A glutamate projecting from a loop of the esterase YqiA, from Pseudomonadota, marked the site of this nanobody design, with an acidic stretch around it and hydrophobic side chains nearby. The structures were models, and every gain, loss or neutral effect described here was a computational estimate rather than a measurement.

Target sequence: MIVYLHGFCSSPRSEKATLLGRRMAERALADRFWCEQLPPGPRQAIEFVEGVLAKCRTRPALVGSSLGGYYATHLAEKHDLRAVLINPAAFAYRSLAPAVGRHRNLHTGEPFEFTERHLAELARLEVPRLSHPERFWLLVETGDEVLDYREAVEKYSGARQTVIEGGDHSFRHFADYLDAIIDFSLAP

Starting nanobody, numbered sequentially rather than by an antibody scheme: QVQLVESGGGLVRPGGSLRLSCAASGSAIRDYSMGWYRQAPGKQRELVARIYRSGSTHYADSVKGRFTISRDNAKNAVYLQMNSLKPEDTAVYYCNAAVPLADAIDYWGQGTQVTVSS

A model of the two together, with the target as the first chain:
């Protein structure tokens, strides 16, 4: 089972989620892919995903983009799982502090509010030090205009790291890594 | 909503200097990652320099040591100091403000021409 965690204001209709889901279907693995709309509150999002993880018959792996990478780090550390992190928000509490206020989902248009309480919830999810860095695979593009990639490179020291020169926050090279991500995530 | 207006472009001889300015209005830039990009005729737009909310900076290899990006949050402005200019620096230079929230949502200025020529 691969559990995909989308980013802030995003949804299961993101380009990356769609590409990964399609590739898994092409490999006859469609029933081993999970991607649903996360609640906008961080505590609710973690509880929602934990409910999914508890129902997995085999050990799941996590794939998280941006804010979803922050969640994947917390869940993987807590539940002893593998995680693939795509341009992750290594310090989401700091990165999303300016985002307090009203927003709309990029794909559905649904309104939601991001609050100071939500920032406090993000801070409580922080993993200061990874117990098993080898369970993580970091993928970043140095041209990321939203997040300084060097923060993630430092945070995930000891993890497998793929650092691509150029690109942007959407991670333009994602299609090139689909099979490698699936193989890493589903390895025995 | 952020509006960005670049200024300070012009004609300069090789080895010369220019200082580009980007004036922002509509929102405070302290909450944004700010960048300078350039596009030469027939080429794709490329990152020149970026300054993150933290104050950390990133430069294209071709401009390291010659260009310096800075921000003044009180004046709501971003600057690009360009020293030791070369003919290959000739381009339209664009200011960019990236929102911290969503994939690929950012704001662009109209651009200012920089020409480095004998």
């Amino acid at each position: 089972m691969i559990v995909y965690l989308h980013g802030f204001c995003s949804s299961p209709r993101s380009e990356k989620a769609t590409l990964l889901g399609r590739r898994m279907a092409e490999r006859a693995l469609a029933d081993r892919f999970w991607c649903e709309q996360l609640p906008p509150g961080p505590r609710q999002a973690i509880e929602f995903v934990e409910g999914v993880l508890a129902k997995c018959r085999t050990r799941p792996a996590l794939v998280g983009s941006s804010l979803g990478g922050y969640y994947a780090t917390h869940l993987a550390e807590k539940h002893d799982l593998r995680a693939v992190l795509i341009n992750p928000a290594a310090f989401a509490y700091r990165s999303l502090a300016p985002a307090v206020g009203r927003h709309r989902n990029l794909h559905t248009g649904e309104p939601f509010e991001f609050t100071e309480r939500h920032l406090a919830e993000l801070a409580r999810l922080e993993v200061p030090r990874l117990s098993h860095p080898e369970r993580f695979w970091l993928l970043v593009e140095t041209g990321d205009e939203v997040l300084d990639y060097r923060e993630a490179v430092e945070k995930y020291s000891g993890a497998r790291q793929t650092v691509i020169e150029g690109g942007d926050h959407s991670f333009r090279h994602f299609a090139d890594y689909l099979d490698a991500i699936i193989d890493f995530s589903l390895a025995p | 909503q952020v509006q960005l207006v670049e200024s300070g472009g012009g004609l300069v001889r090789p080895g010369g200097s220019l200082r580009l300015s980007c004036a922002a209005s509509g929102s405070a830039i302290r909450d944004y990652s700010m960048g300078w990009y350039r596009q030469a005729p027939g080429k794709q737009r490329e990152l020149v320099a970026r300054i993150y909310r933290s104050g950390s900076t990133h430069y294209a290899d071709s401009v390291k040591g010659r260009f310096t990006i800075s921000r003044d949050n009180a004046k709501n402005a971003v600057y690009l100091q360009m020293n030791s200019l070369k003919p290959e620096d000739t381009a339209v230079y664009y200011c960019n403000a990236a929102v911290p929230l969503a994939d690929a949502i950012d704001y662009w200025g109209q651009g200012t021409q920089v020409t480095v020529s004998s």

That glutamate was target Glu145. Its backbone was hydrogen-bonded to the binder's Ser33 in CDR1 and Arg50 in CDR2, while CDR3 reached toward target Leu96, Pro98 and Leu106. All substitutions were made in the binder, each variant being compared with the parent sequence, the best design up to that point.

Asp103→Tyr in CDR3 was predicted to weaken binding. The aspartate had only grazed the target, whereas the ring rested against target Leu106. However, binder Leu101 left target Phe8, so the added bulk may have cost more than it contributed.

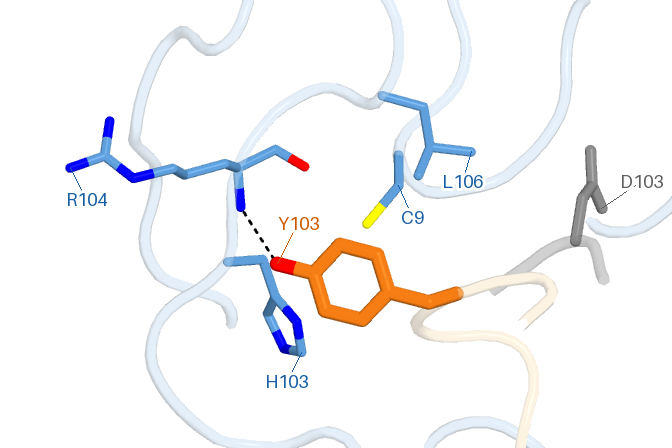
Asp103→Tyr near target Cys9, His103 and Leu106, with the old binder laid onto the new pose, the old side chain gray, the new one orange and target residues blue. In every panel, a dashed line is a polar contact in that particular model; only those that persist from model to model count as bonds in the text.

With Asp31→Leu + Tyr52→Asn + Ile105→Met, predicted affinity fell sharply. The original residues, one in each CDR, had lain against target Pro98, Leu147 and Asp148, and Leu106, respectively. Tyr52 had also hydrogen-bonded to the backbone of target Asp144, a reach the shorter asparagine would struggle to match. No reliable complex emerged, and the blame could not be divided.

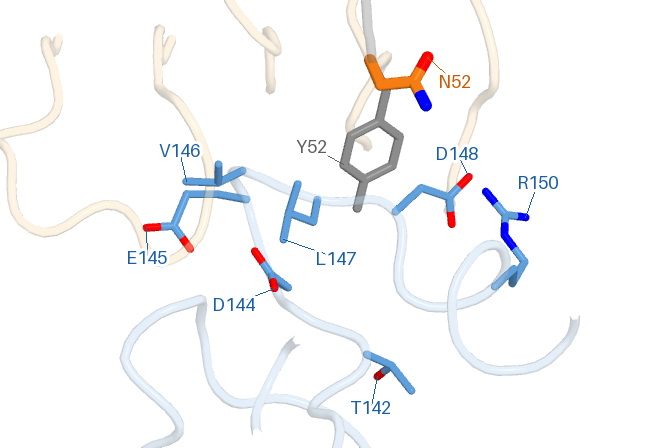
Tyr52→Asn beside target Asp144, Leu147 and Asp148, with the variant laid onto the earlier pose.

Pro100→Leu in CDR3 was predicted to strengthen binding greatly. Proline had sat against target Pro98, but leucine reached in among target Leu96, Val146 and His169, probably burying more nonpolar surface. Binder Ala104 also settled against target Glu145, Val146 and His169, although Leu101 lost its contact with target Phe8. This variant became the parent sequence.

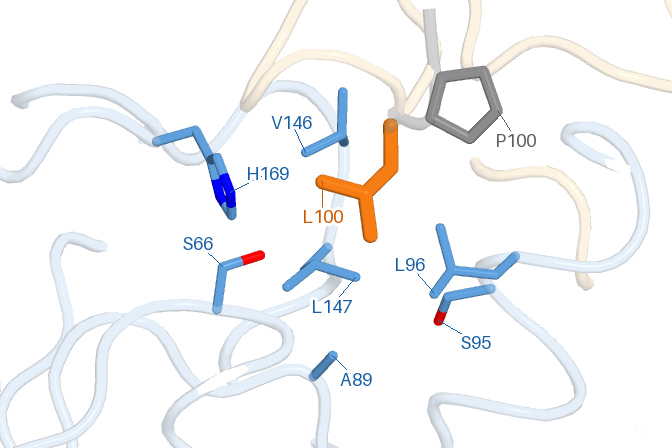
Pro100→Leu among target Leu96, Val146 and His169.

Predicted binding was essentially unchanged by Val99→Ile + Asp106→His, both in CDR3. Isoleucine, like valine, merely brushed the target. Histidine replaced a carboxylate uncomfortably close to target Glu145 with a hydrogen-bonding partner, but binder Ala104 lost touch with target His169, perhaps offsetting the benefit.

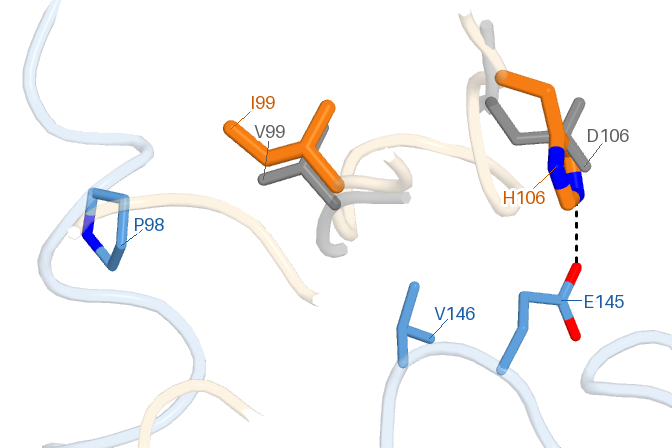
Asp106→His and Val99→Ile near target Pro98, Glu145 and Val146.

Arg50→Phe + Ser56→Gln + Leu100→Gln was predicted to be very damaging, and no convincing binding mode was found. In CDR2, phenylalanine could not reproduce the arginine's bond to the target Glu145 backbone, and Ser56 had been bonded to target Asp148. Glutamine at 100 also introduced a polar amide where leucine had filled hydrophobic space. Any of these could have mattered.

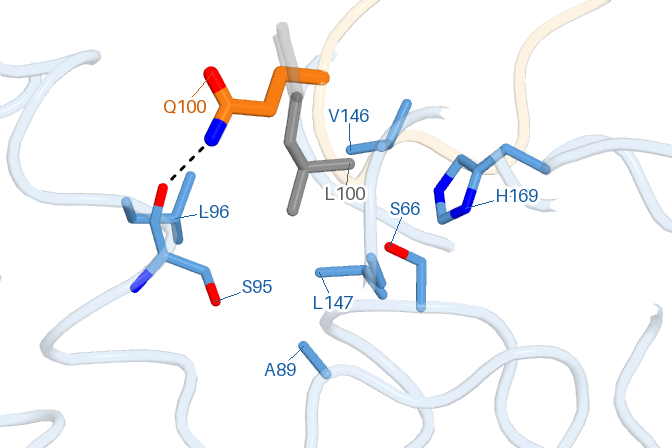
Leu100→Gln near target Leu96, Val146 and His169.

The variant carrying only Ser54→Arg, in CDR2, was predicted to bind much more weakly. Serine had made no lasting contact, while arginine came close to target Arg94, suggesting uncompensated repulsion between positive charges.

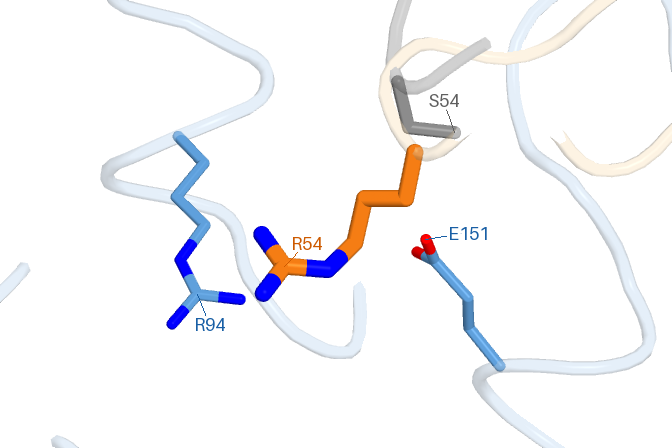
Ser54→Arg near target Arg94 and Glu151.

Ser54→Arg + His58→Lys, both in CDR2, left predicted affinity about level with the parent sequence. Arg54 still neighbored target Arg94, but now lay against it and formed a salt bridge with target Glu151. Where histidine had made only glancing contacts, Lys58 hydrogen-bonded to target Thr142, including its backbone. The lysine thus appeared to offset the arginine's cost, possibly by favoring a better-paired arrangement.

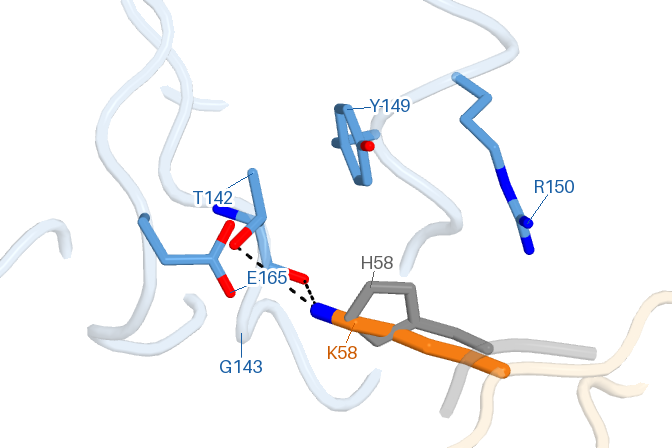
His58→Lys near target Thr142, Tyr149 and Arg150.

Predicted affinity increased with Val99→Ile + Ala102→Gly in CDR3. Ile99 remained marginal, and glycine largely gave up alanine's packing on target Cys9 and Leu106, while binder Asp103 gained contact with that leucine. The contacts did not readily explain the gain, though glycine may have let the loop relax. Both substitutions entered the parent sequence.

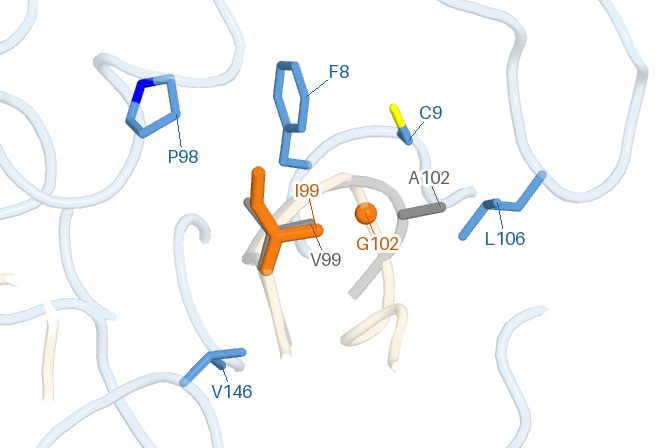
Ala102→Gly and Val99→Ile near target Cys9, Pro98, Leu106 and Val146.

Arg50→Tyr was predicted to weaken binding severely. The ring still lay against target Glu145, but the backbone hydrogen bond disappeared, as did the bond from binder Ser56 to target Asp148 and the packing of binder Asp103. Beside this acidic loop, bulk seemed a poor replacement for a flexible, positively charged donor.

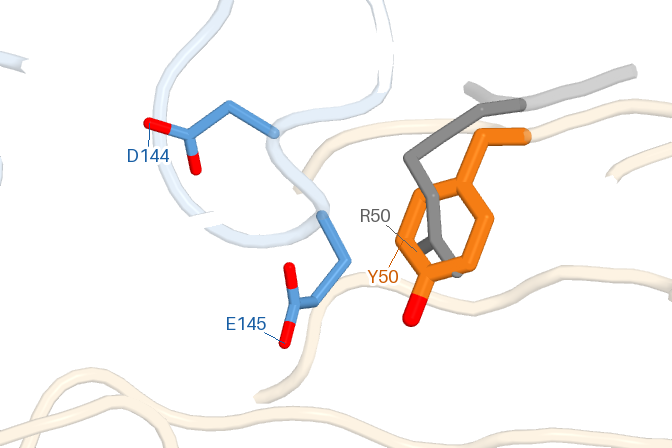
Arg50→Tyr beside target Asp144 and Glu145.

Asp106→His on its own was predicted to be tolerated, with no clear gain. Again a hydrogen bond to target Glu145 replaced the opposing negative charge, and again binder Ala104 parted from target His169. The parent sequence kept its aspartate.

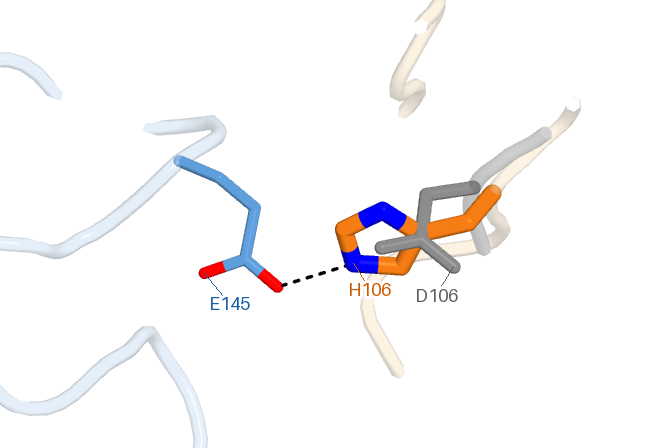
Asp106→His beside target Glu145.

Predicted binding was greatly reduced by Arg50→Val + Leu100→Gln + Gly102→Met. The variant lost the arginine at target Glu145 and the leucine in the hydrophobic recess, and gained bulk where glycine had skimmed target Phe8, Cys9 and Leu106. It could not be placed with confidence, leaving the individual effects unresolved.

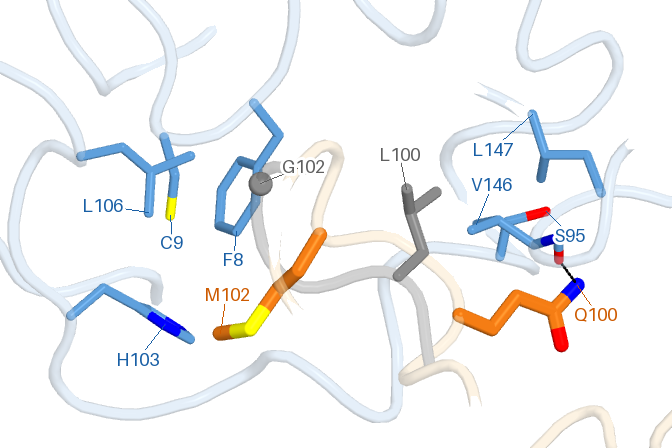
Leu100→Gln and Gly102→Met near target Phe8, Cys9, Leu106 and Val146.

For Ser33→Phe + Arg53→Trp + Leu101→Ile, one in each CDR, predicted affinity decreased steeply. Phe33 lay against target Val146 and Leu147, and Trp53 against target Arg94, but the former hydrogen bonds to the Glu145 and Arg94 backbones were gone, along with Arg53's packing on target Pro98. Ile101 extended leucine's contact with target Ala99 to Phe8, Cys9 and His103. Extra packing apparently could not repay the lost polar anchors.

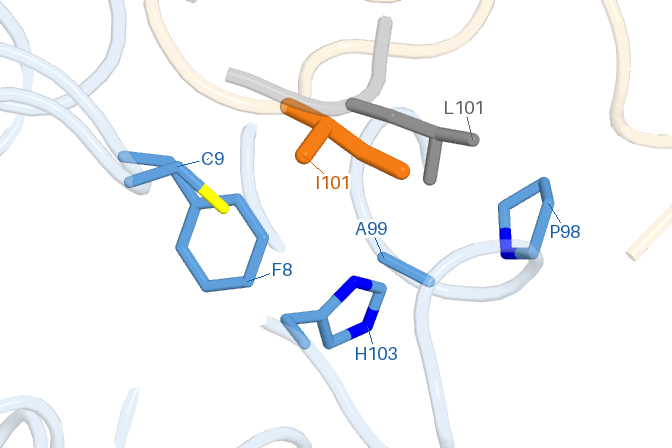
Leu101→Ile near target Phe8, Cys9, Ala99 and His103.

Ile29→Val + Ser54→Arg was predicted to bind far more weakly and yielded no dependable pose. Neither Ile29 in CDR1 nor Ser54 had steadily touched the target, so lost contacts offered no explanation. The result did echo the earlier penalty for Arg54 without Lys58.

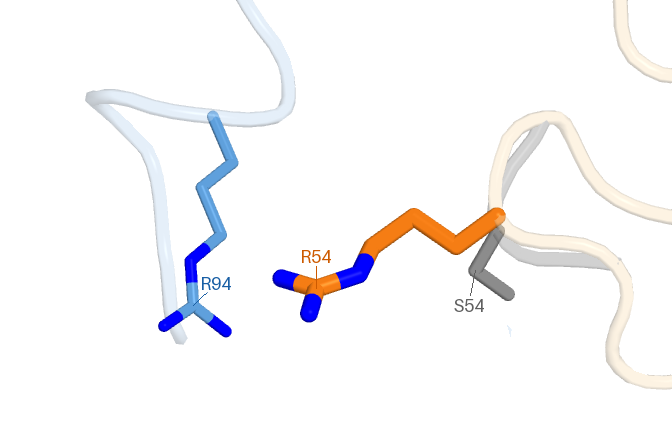
Ser54→Arg near target Arg94, with the variant laid onto the earlier pose.

Ser54→Arg + Leu101→Ile caused a large drop in predicted affinity. The binder shifted, neither new side chain held a stable contact, and the packing of binder residues 101 and 103 on target Ala99 and Leu106 was lost.

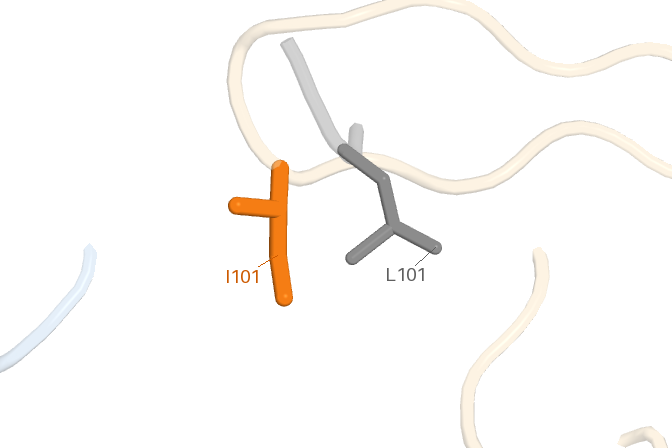
Leu101→Ile, with the old binder laid onto the new pose and no target residue close enough to draw.

With Leu101→Ile alone, predicted binding was about the same. The side chain traded target Ala99 for target His103, and binder Leu100 gained contact with target Ser95. Either branched hydrophobe seemed acceptable, implicating the accompanying substitutions in the earlier losses.

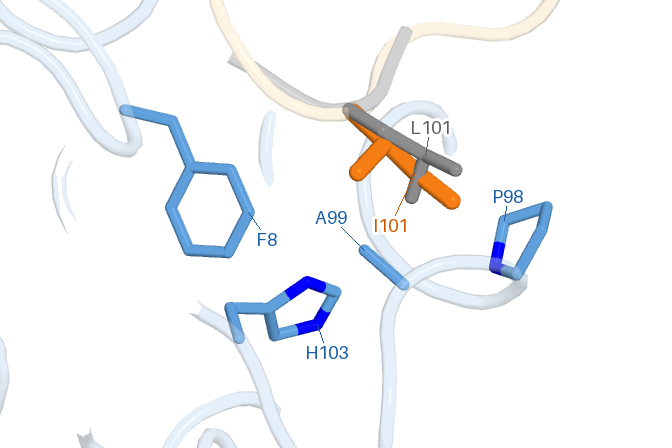
Leu101→Ile near target Ala99 and His103.

Ser54→Arg + His58→Lys + Asp106→His was predicted to bind more tightly. Arg54 paired with target Glu151 while lying against Arg94, Lys58 bonded to the target Thr142 backbone, and His106 bonded to target Glu145. Binder Tyr52 also closed onto Glu145, although binder Asp103 and Ala104 lost contact with target Leu106 and His169. The CDR2 pair and the histidine had each been neutral in earlier variants, so the gain probably reflected their combination, which made the binder more positive opposite an acidic surface. All three joined the parent sequence.

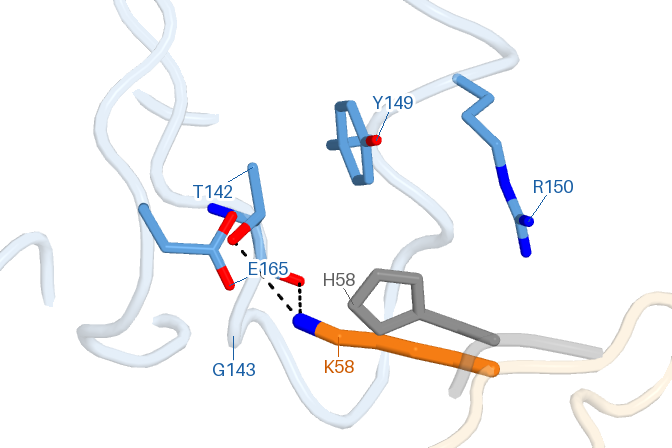
His58→Lys near target Thr142, Gly143 and Glu165.

Ile29→Val made no appreciable difference to predicted binding and was not kept. Neither side chain engaged the target, though binder Arg54 lay closer against target Glu151. This suggested that valine alone had not caused the earlier failure, although the background now differed.

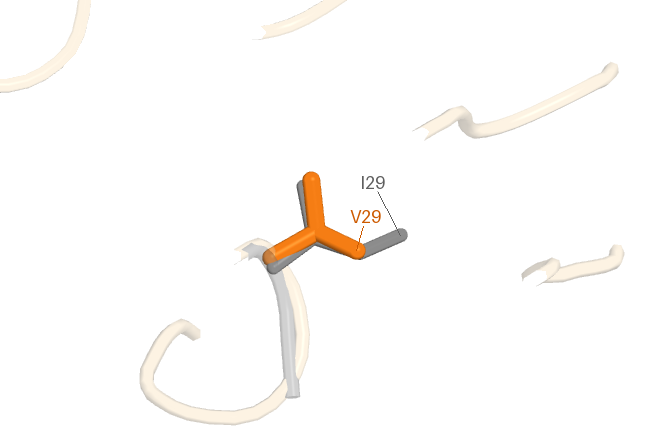
Ile29→Val, with no target residue close enough to draw.

Ser33→Lys + Tyr52→His + Ser56→Asp was predicted to be highly damaging, leaving no credible complex. The original residues had hydrogen-bonded to target Glu145, Asp144 and Asp148, respectively. Lysine may have been too long for serine's place, histidine offered less reach than tyrosine, and aspartate would have faced another carboxylate, but these effects were not separated.

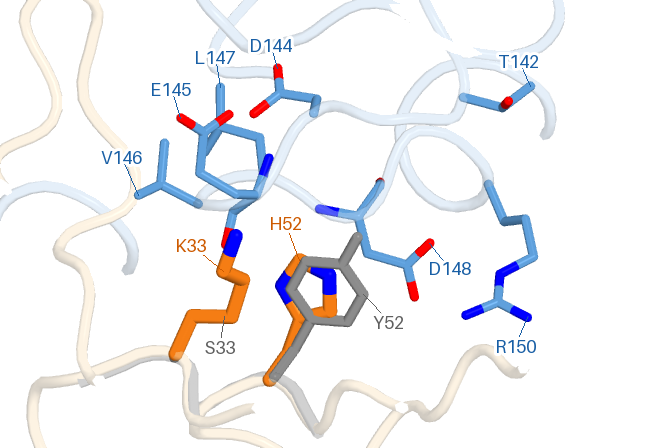
Tyr52→His and Ser33→Lys beside target Asp144, Glu145 and Asp148, with the variant laid onto the earlier pose.

The best design overall carried Ser54→Arg + His58→Lys + Val99→Ile + Pro100→Leu + Ala102→Gly + Asp106→His. It had a confidently modelled interface and was predicted to bind far more tightly than the starting nanobody.

Final sequence: QVQLVESGGGLVRPGGSLRLSCAASGSAIRDYSMGWYRQAPGKQRELVARIYRRGSTKYADSVKGRFTISRDNAKNAVYLQMNSLKPEDTAVYYCNAAILLGDAIHYWGQGTQVTVSS

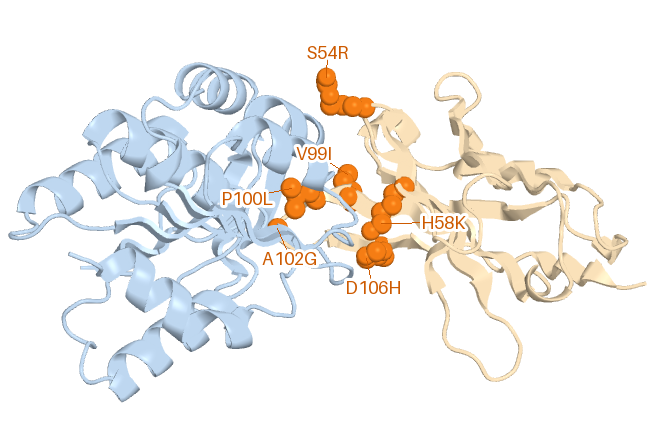
The whole final complex, with the target pale blue, the binder pale orange and side chains that differ from the start as orange spheres.

The predictions favored a binder that met the target's acidic loop, from Asp144 to Asp148, with polar side chains and filled the adjoining hydrophobic recess. Binder Leu100, against target Leu96, Val146, Leu147 and His169, gave the clearest single gain. Arg50 was preferred beside target Glu145, although its backbone hydrogen bond was absent from the final model. Small hydroxyls at binder positions 33 and 56, Tyr52 along the loop and Arg53 at the target Arg94 backbone supplied further anchors, though these were changed only in combinations. Arg54, Lys58 and His106 were favored as a set, as were Ile99 and Gly102, while position 101 accepted leucine or isoleucine. The predictions argued against Arg54 without Lys58, tyrosine at 103, and trading hydrogen-bonding side chains for aromatic bulk.